Q: What chemical problem does this site pose for a binder?

A: The target, a DUF2271 domain-containing protein from Flavobacteriaceae, presents strands and neighboring loops where lysines and arginine mingle with methionine, valine and small polar residues. A binder has to accommodate positive charge while covering nonpolar surface. Nothing here is made or measured: structures and binding effects alike are predictions.

Q: The target sequence is: MKPFIKQSLIVVCLFFFAFQASAQATKYKGMLQMSNYNGLEAYVVVSLIDAKGNAEKTLYMMGPDEKWYNGFKDWFAKLSKKKEKLNAITGASVAGGDRSTFTFTIDEAKINKGYKIRFESSVEDQKNYISDLEIPFTTEAVTKKTDGTGYIRYVKLSKVQ

The starting minibinder is: QPPAEERLTAWGRELARKFGLSPEEFYRRLQEARARRAAAGLDADDEDYVTMDLLTELEEEAQ

Co-folded model of the target and the binder:
Amino acid sequence: MKPFIKQSLIVVCLFFFAFQASAQATKYKGMLQMSNYNGLEAYVVVSLIDAKGNAEKTLYMMGPDEKWYNGFKDWFAKLSKKKEKLNAITGASVAGGDRSTFTFTIDEAKINKGYKIRFESSVEDQKNYISDLEIPFTTEAVTKKTDGTGYIRYVKLSKVQ
Amino acid sequence: QPPAEERLTAWGRELARKFGLSPEEFYRRLQEARARRAAAGLDADDEDYVTMDLLTELEEEAQ
């Protein structure tokens, strides 16, 4: 192989590795405690909100049946029409008083950049909370308990090492 | 010393059964997870965080 062809192969390989290194997905374990509300099981969607307040992507979906997703007043209007693959990030709905665990991935380069992790909650025949709970995506906030305002009592997050 | 089953939370006992661990082995693993959190400067006193970390380890081992 001629010398300049070998150099081109090396540059392409280094570019590929550099591109891969810039996409740093980090996994988080979440624990969600529902309040003792009376009603049907809640659907809860976890979304990444950018610094301008725009819904960027879905992180997790607590509710398996898509026929109920239109109860998410903001998520359904903003994110449901994106071609996201939800099957690997979807789990069971959650009852009042339940403790549930879930996992999600997020680009760690977005930490301390004004992003938020938003929990939108929906119960059939009851009020929907677009912002039941929000966690700033900051070094400090992701290590603390965050209290909810609607159907969610609190959430705790732990970064997976 | 009290038996490990009495030193676990209800959630801890449920997880020990789910992953086929004796209460003693689960408790030992909890203390190891606690030590790692403390070494990393993270909250090691809130049992929920220690349990969440161990649960992550157990789920990864089961894959």

How are mutations judged?

A: Each step mutates the reference, meaning the best binder so far, and is compared with it. The starting design is the first reference.

Q: What happens with phenylalanine in place of Asp46, in a binder loop?

A: It is predicted to destabilize the complex greatly, so the reference stands. Asp46 forms a salt bridge with target Lys156, which a neutral ring cannot replace. The variant has no reliable pose, so blaming the lost charge is an inference.

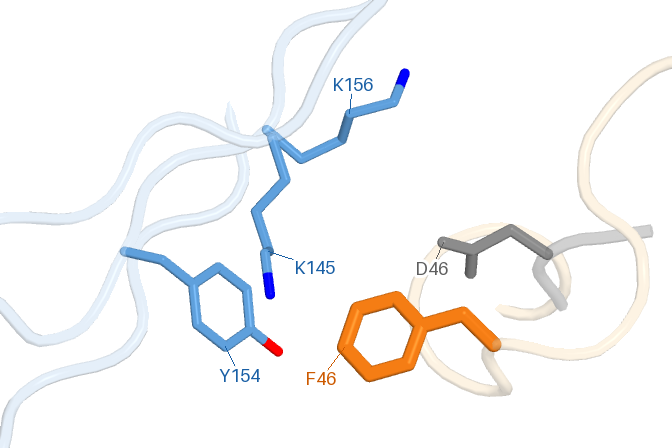
Phenylalanine (orange) in place of Asp46 (gray), with target Lys145, Tyr154 and Lys156 (blue). These views use one predicted model apiece and draw its polar contacts as dashes; the text goes by what most predictions agree on, which may be fewer bonds.

Q: And glutamate in place of Met52, on the binder's third helix?

A: Severe destabilization is predicted, and Met52 stays. It rests against target Lys29, Gly30, Met31, Lys156, Leu157 and Ser158. Glutamate yields no dependable pose; despite the nearby lysines, burying a carboxylate there is probably costly.

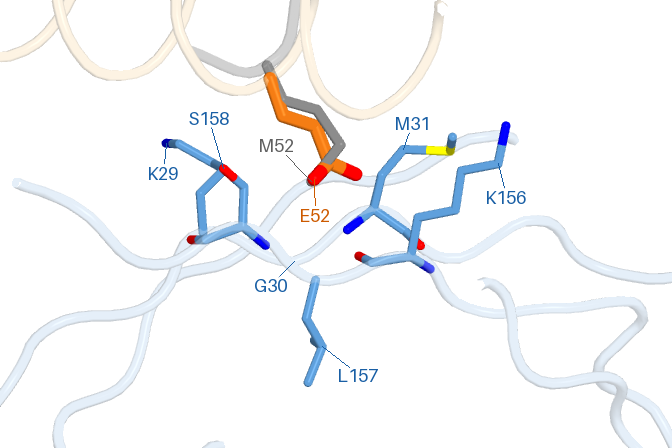
Glutamate in place of Met52, overlaid on the earlier pose, with target Lys29, Met31 and Lys156.

Q: What about glutamine in place of Tyr49, on the same helix?

A: This is predicted to destabilize the complex and is dropped. Tyrosine lies against target Lys156 and hydrogen-bonds to the backbone of Thr143 and Lys145. Glutamine bonds to the backbone of Thr143 and Leu157 but gives up the packing, while binder Met52 loses Leu157. Hydrogen bonds seem a poor substitute for the ring.

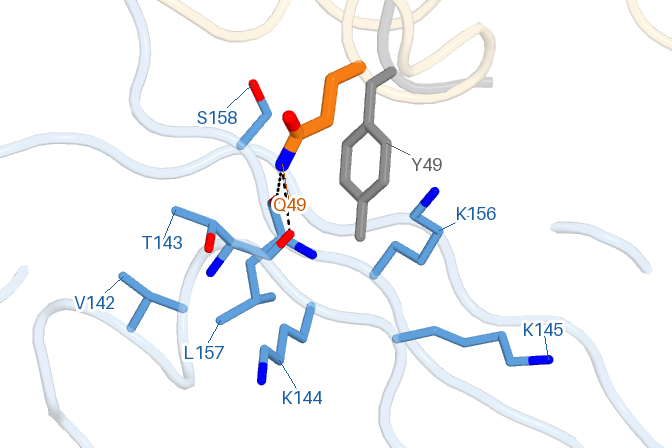
Glutamine in place of Tyr49, with target Thr143, Lys145, Lys156 and Leu157.

Q: How about leucine in place of Arg37, on the second helix, with aspartate in place of Glu60, on the third?

A: Together they are predicted to destabilize the complex, and neither is kept. The pose changes. Arginine's hydrogen bond to target Ser158 disappears, and leucine only grazes Met31. Asp60 forms a salt bridge with target Arg153, whereas Glu60 just brushes Val160. The two effects cannot be separated.

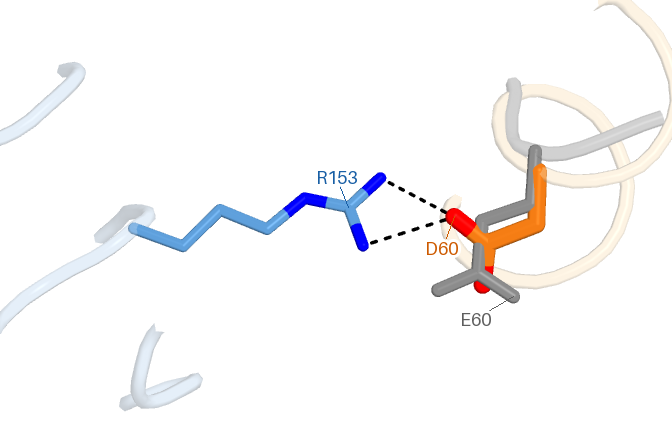
Aspartate in place of Glu60, with target Arg153 and the old binder overlaid on the new pose.

Q: What does isoleucine in place of Leu55, on the third helix, do?

A: It is predicted to stabilize the complex and enters the reference. Leucine packs against target Lys29 and Thr101, while isoleucine, which branches closer to the backbone, touches them only lightly. The contacts do not explain the gain.

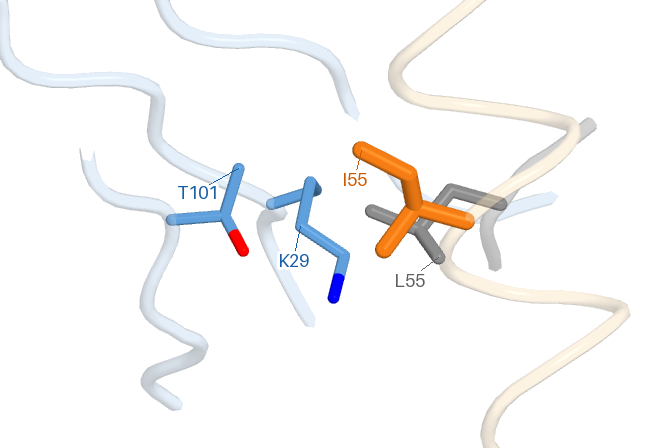
Isoleucine in place of Leu55, with target Lys29 and Thr101.

Q: Now take glutamate in place of Asp48, also on the third helix, with phenylalanine in place of Tyr49.

A: The pair is predicted to stabilize the complex, and both join the reference. Glu48 retains aspartate's salt bridges to target Arg99 and Lys156 and its packing on Met31 and Lys156; one carbon longer, it also packs against and hydrogen-bonds to Tyr154. Phe49 gives up tyrosine's bond to the target Thr143 backbone and its Ser158 contact, lying instead against Thr143, Lys144 and, as before, Lys156. Binder Leu42 also meets Thr143. Neither mutation can be credited alone.

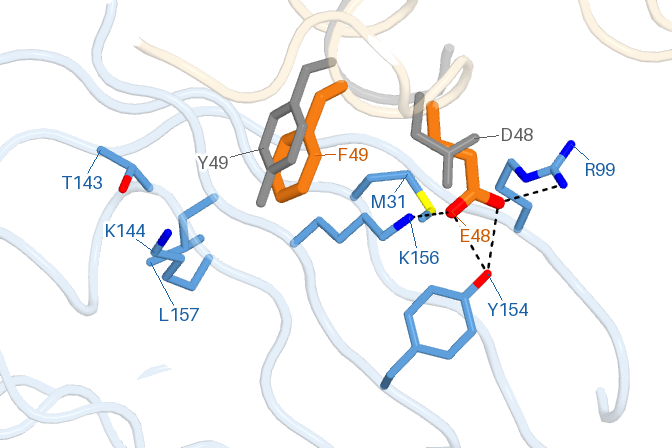
Glutamate in place of Asp48 and phenylalanine in place of Tyr49, with target Arg99, Thr143, Tyr154 and Lys156.

Q: What follows from arginine in place of both Glu48 and Ile55?

A: The complex is predicted to be much less stable, so both are discarded. No trustworthy pose emerges. Glu48 pairs with target Arg99 and Lys156, and Ile55 sits near Lys29, so repulsion is plausible at either position.

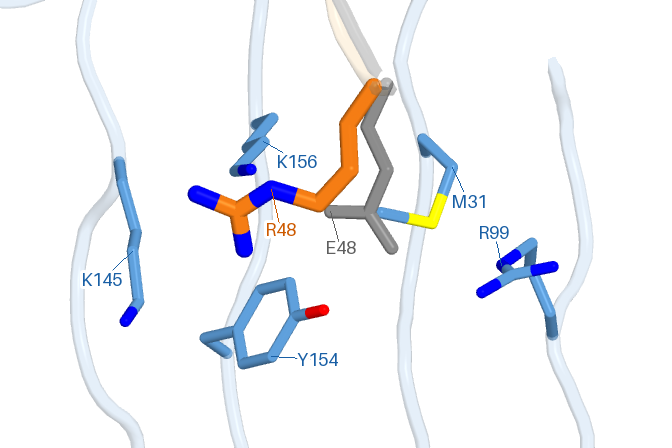
Arginine in place of Glu48, overlaid on the earlier pose, with target Arg99, Tyr154 and Lys156.

Q: And proline in place of Trp11, on the first helix, with threonine in place of Ile55?

A: These are predicted to destabilize the complex sharply, leaving the reference unchanged. Tryptophan covers target Met31, Arg99 and Thr101; proline makes no lasting contact and may distort the helix. Thr55 turns a light touch on target Lys29 into a hydrogen bond, but binder Met52 loses Lys29 and Arg37 loses Ser158. Either mutation could contribute.

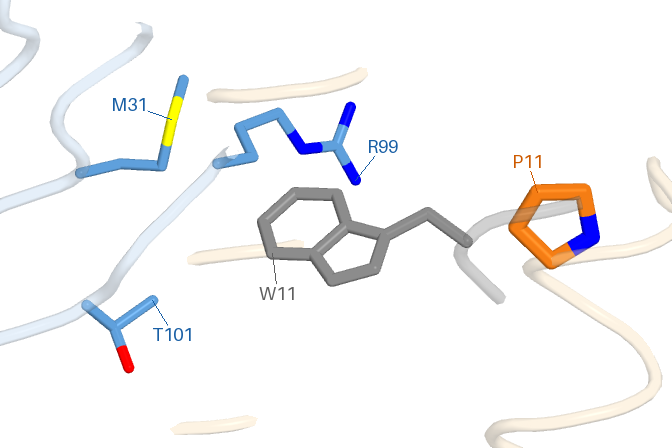
Proline in place of Trp11, with target Met31, Arg99 and Thr101.

Q: What about glutamate in place of Phe49 and phenylalanine in place of Asp53, a helical turn away?

A: A large destabilization is predicted, and neither carries forward. The variant removes both the ring lying on target Thr143, Lys144 and Lys156 and the carboxylate that hydrogen-bonds to Ser158. Its pose is too uncertain to show which matters more.

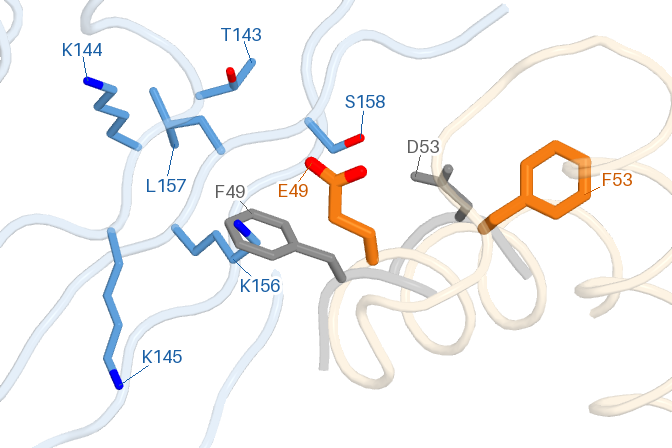
Glutamate in place of Phe49 and phenylalanine in place of Asp53, with target Thr143, Lys156 and Ser158.

Q: How does alanine in place of Arg37 fare?

A: It is predicted to destabilize the complex greatly, so arginine remains. Alanine cannot supply the hydrogen bond to target Ser158, and no convincing pose is found. Arginine may also support the binder's own fold, though that is conjecture.

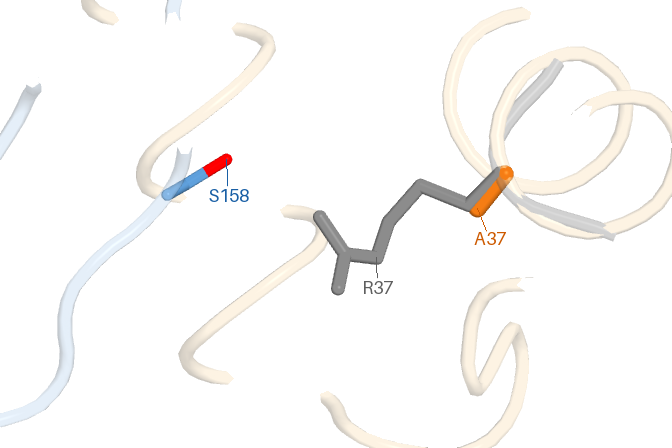
Alanine in place of Arg37, overlaid on the earlier pose, with target Ser158.

Q: Consider aspartate in place of Trp11 with methionine in place of Thr56, on the third helix.

A: Predicted stability falls steeply, and both are set aside. Aspartate lacks the broad ring that covers target Met31, Arg99 and Thr101, while methionine might crowd the spot where threonine meets Val160. Without a reliable pose, both explanations are tentative.

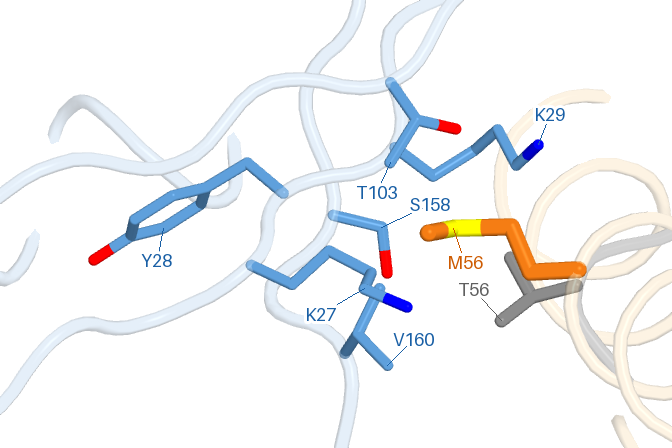
Methionine in place of Thr56, overlaid on the earlier pose, with target Lys29, Ser158 and Val160.

Q: What does methionine in place of Asp53 do?

A: The mutation is predicted to destabilize the complex, so Asp53 stays. Its hydrogen bond to target Ser158 goes, and methionine finds no consistent partner. Binder Arg37 also loses Ser158, and Leu42 loses Thr143, suggesting that the aspartate helps organize the surrounding interface.

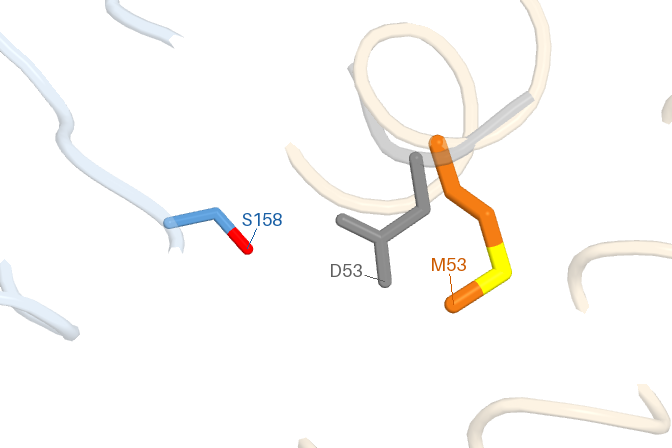
Methionine in place of Asp53, with target Ser158.

Q: And glutamine in place of Phe49?

A: Strong destabilization is predicted, and the reference keeps phenylalanine. Glutamine again bonds to the backbone of target Thr143 and Leu157, at the expense of packing on Thr143, Lys144 and Lys156. Binder Leu42 loses Thr143, and Met52 trades Leu157 for Ser158. This patch appears to prefer a flat ring to a flexible amide.

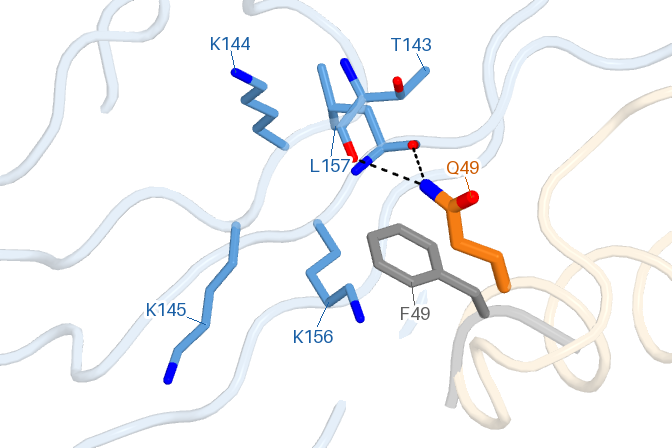
Glutamine in place of Phe49, with target Thr143, Lys144, Lys156 and Leu157.

Q: What happens with isoleucine in place of Met52?

A: This is predicted to stabilize the complex, and the variant becomes the reference. Isoleucine keeps methionine's packing on target Lys29, Met31 and Lys156 but no longer reaches Gly30 or Leu157. Contact alone does not explain the improvement; a compact, less flexible hydrophobic side chain may simply fit more easily.

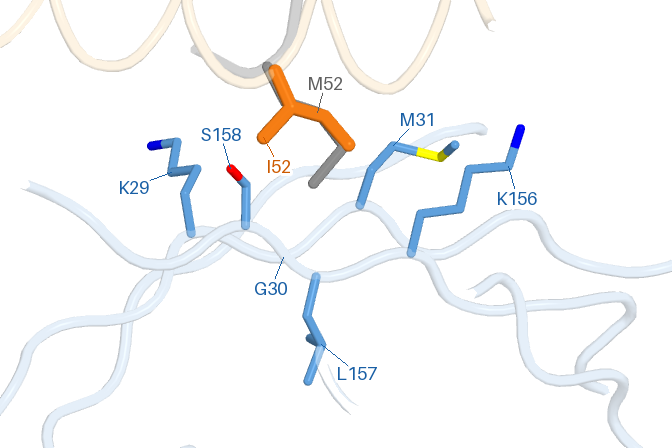
Isoleucine in place of Met52, with target Lys29, Gly30, Met31, Lys156 and Leu157.

Q: How about alanine in place of Glu48?

A: The complex is predicted to be heavily destabilized, so Glu48 is retained. Alanine still touches target Lys156 but loses the salt bridges to it and Arg99, the hydrogen bond to Tyr154, and the packing on Met31 and Tyr154. Charge and reach probably both count.

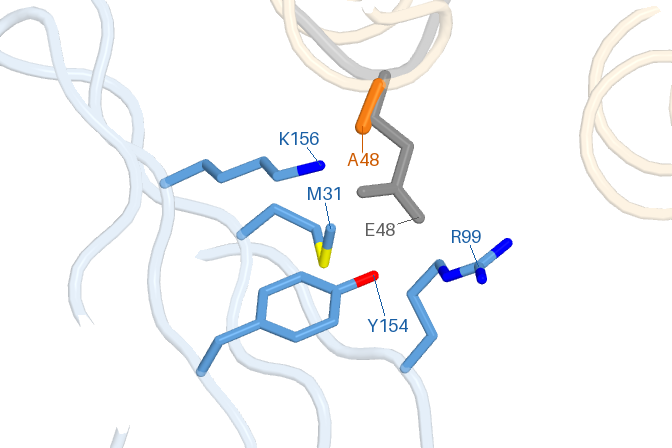
Alanine in place of Glu48, with target Met31, Arg99, Tyr154 and Lys156.

Q: And tryptophan in place of Phe49?

A: It is predicted to destabilize the complex greatly and is not adopted. The pose shifts, with the larger ring leaving target Thr143 and Lys144 for Lys29, Gly30, Met31, Leu157 and Ser158, while keeping Lys156. Binder Ile52 trades Lys29 for Thr101, and Asp53 gains a salt bridge to Lys29, but Trp11 loses Met31 and Leu42 loses Thr143. Tryptophan seems too bulky for the original seat.

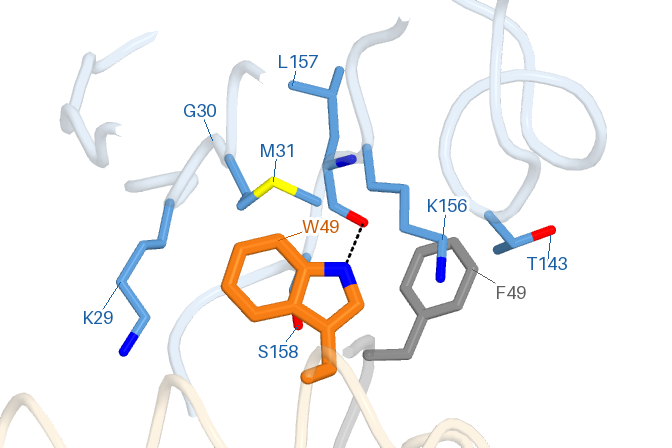
Tryptophan in place of Phe49, with target Lys29, Met31, Thr143 and Lys156.

Q: What about serine in place of Thr56?

A: Predicted stability is essentially unchanged, and the reference keeps threonine. Both side chains rest against target Val160, so threonine's extra methyl group appears to add little.

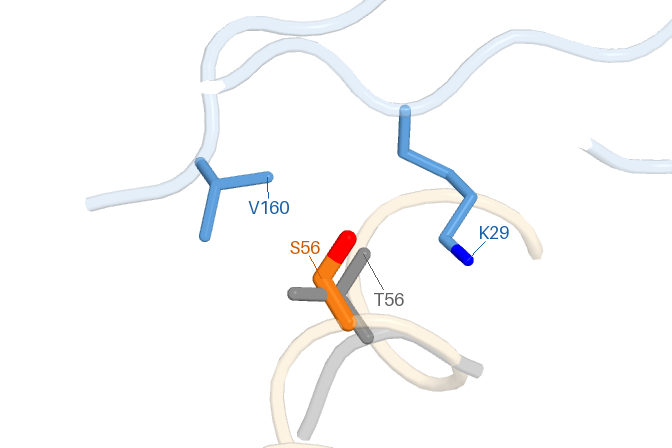
Serine in place of Thr56, with target Lys29 and Val160.

Q: What comes of aspartate in place of Glu48 with valine in place of Thr56?

A: The combination is predicted to destabilize the complex, and neither is kept. Asp48 preserves both salt bridges and the hydrogen bond to target Tyr154 but stops packing against that ring. Val56 keeps target Val160 and adds Lys29. The shorter acid or the missing hydroxyl could be responsible.

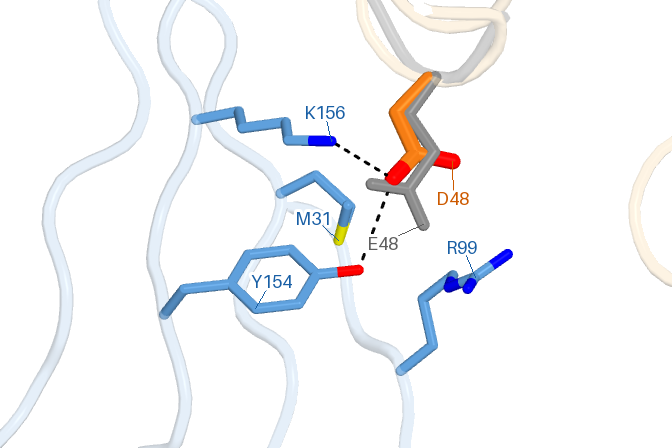
Aspartate in place of Glu48, with target Met31, Arg99, Tyr154 and Lys156.

Q: And phenylalanine in place of Ile52?

A: A large destabilization is predicted, so isoleucine stays. The ring keeps target Lys29 and Met31 and adds Gly30, Leu157 and Ser158, but loses Lys156. Binder Thr56 gains Lys29, while Arg37 loses its hydrogen bond to Ser158. A rigid, bulky group here may displace its neighbors.

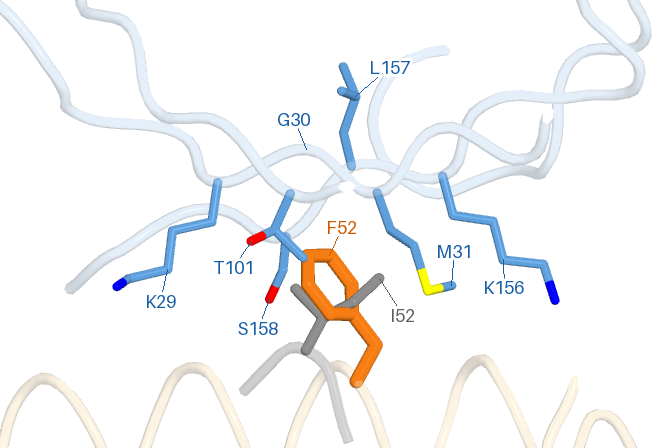
Phenylalanine in place of Ile52, with target Lys29, Met31, Lys156 and Ser158.

Q: Which design is best overall?

A: The one with glutamate in place of Asp48, phenylalanine in place of Tyr49, isoleucine in place of Met52 and isoleucine in place of Leu55. Its interface is modelled with confidence, and its complex is predicted to be far more stable than the starting one.

Its sequence is: QPPAEERLTAWGRELARKFGLSPEEFYRRLQEARARRAAAGLDADDEEFVTIDLITELEEEAQ

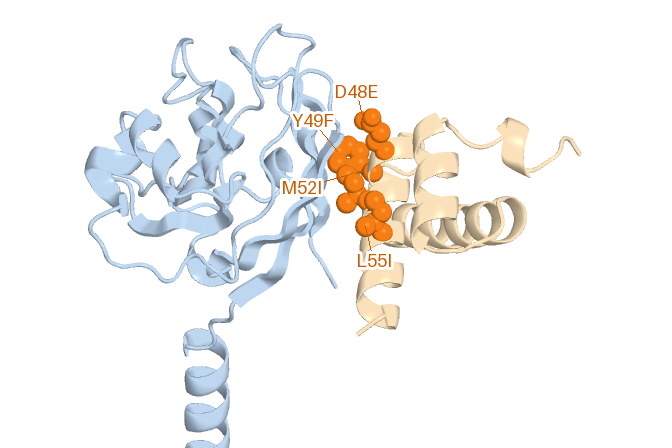
The final complex, with the target pale blue, the binder pale orange and the side chains that differ from the start as orange spheres.

Q: So what does this target want from a binder?

A: The predictions favor acids facing its positive charges: binder Asp46 at target Lys156, and Glu48 reaching Arg99, Lys156 and Tyr154. Binder Glu59 also pairs with target Lys29, though no step tests it.

They favor nonpolar side chains of suitable size: Phe49 against target Thr143, Lys144 and Lys156, and Ile52 against Lys29, Met31 and Lys156. Isoleucine is preferred to leucine at binder position 55, for reasons the contacts leave unclear. Binder Trp11 covers target Met31 and Arg99 and looks worth keeping, although it is only ever mutated alongside another residue.

Target Ser158 is best served by hydrogen bonds from binder Arg37 and Asp53, while either threonine or serine at binder position 56 suits target Val160.

The predictions argue against removing those polar partners, stripping the acid from position 46 or 48, burying charge at 52, putting glutamine at 49, or enlarging to tryptophan at 49 or phenylalanine at 52. Touching more of the target does not by itself improve predicted stability.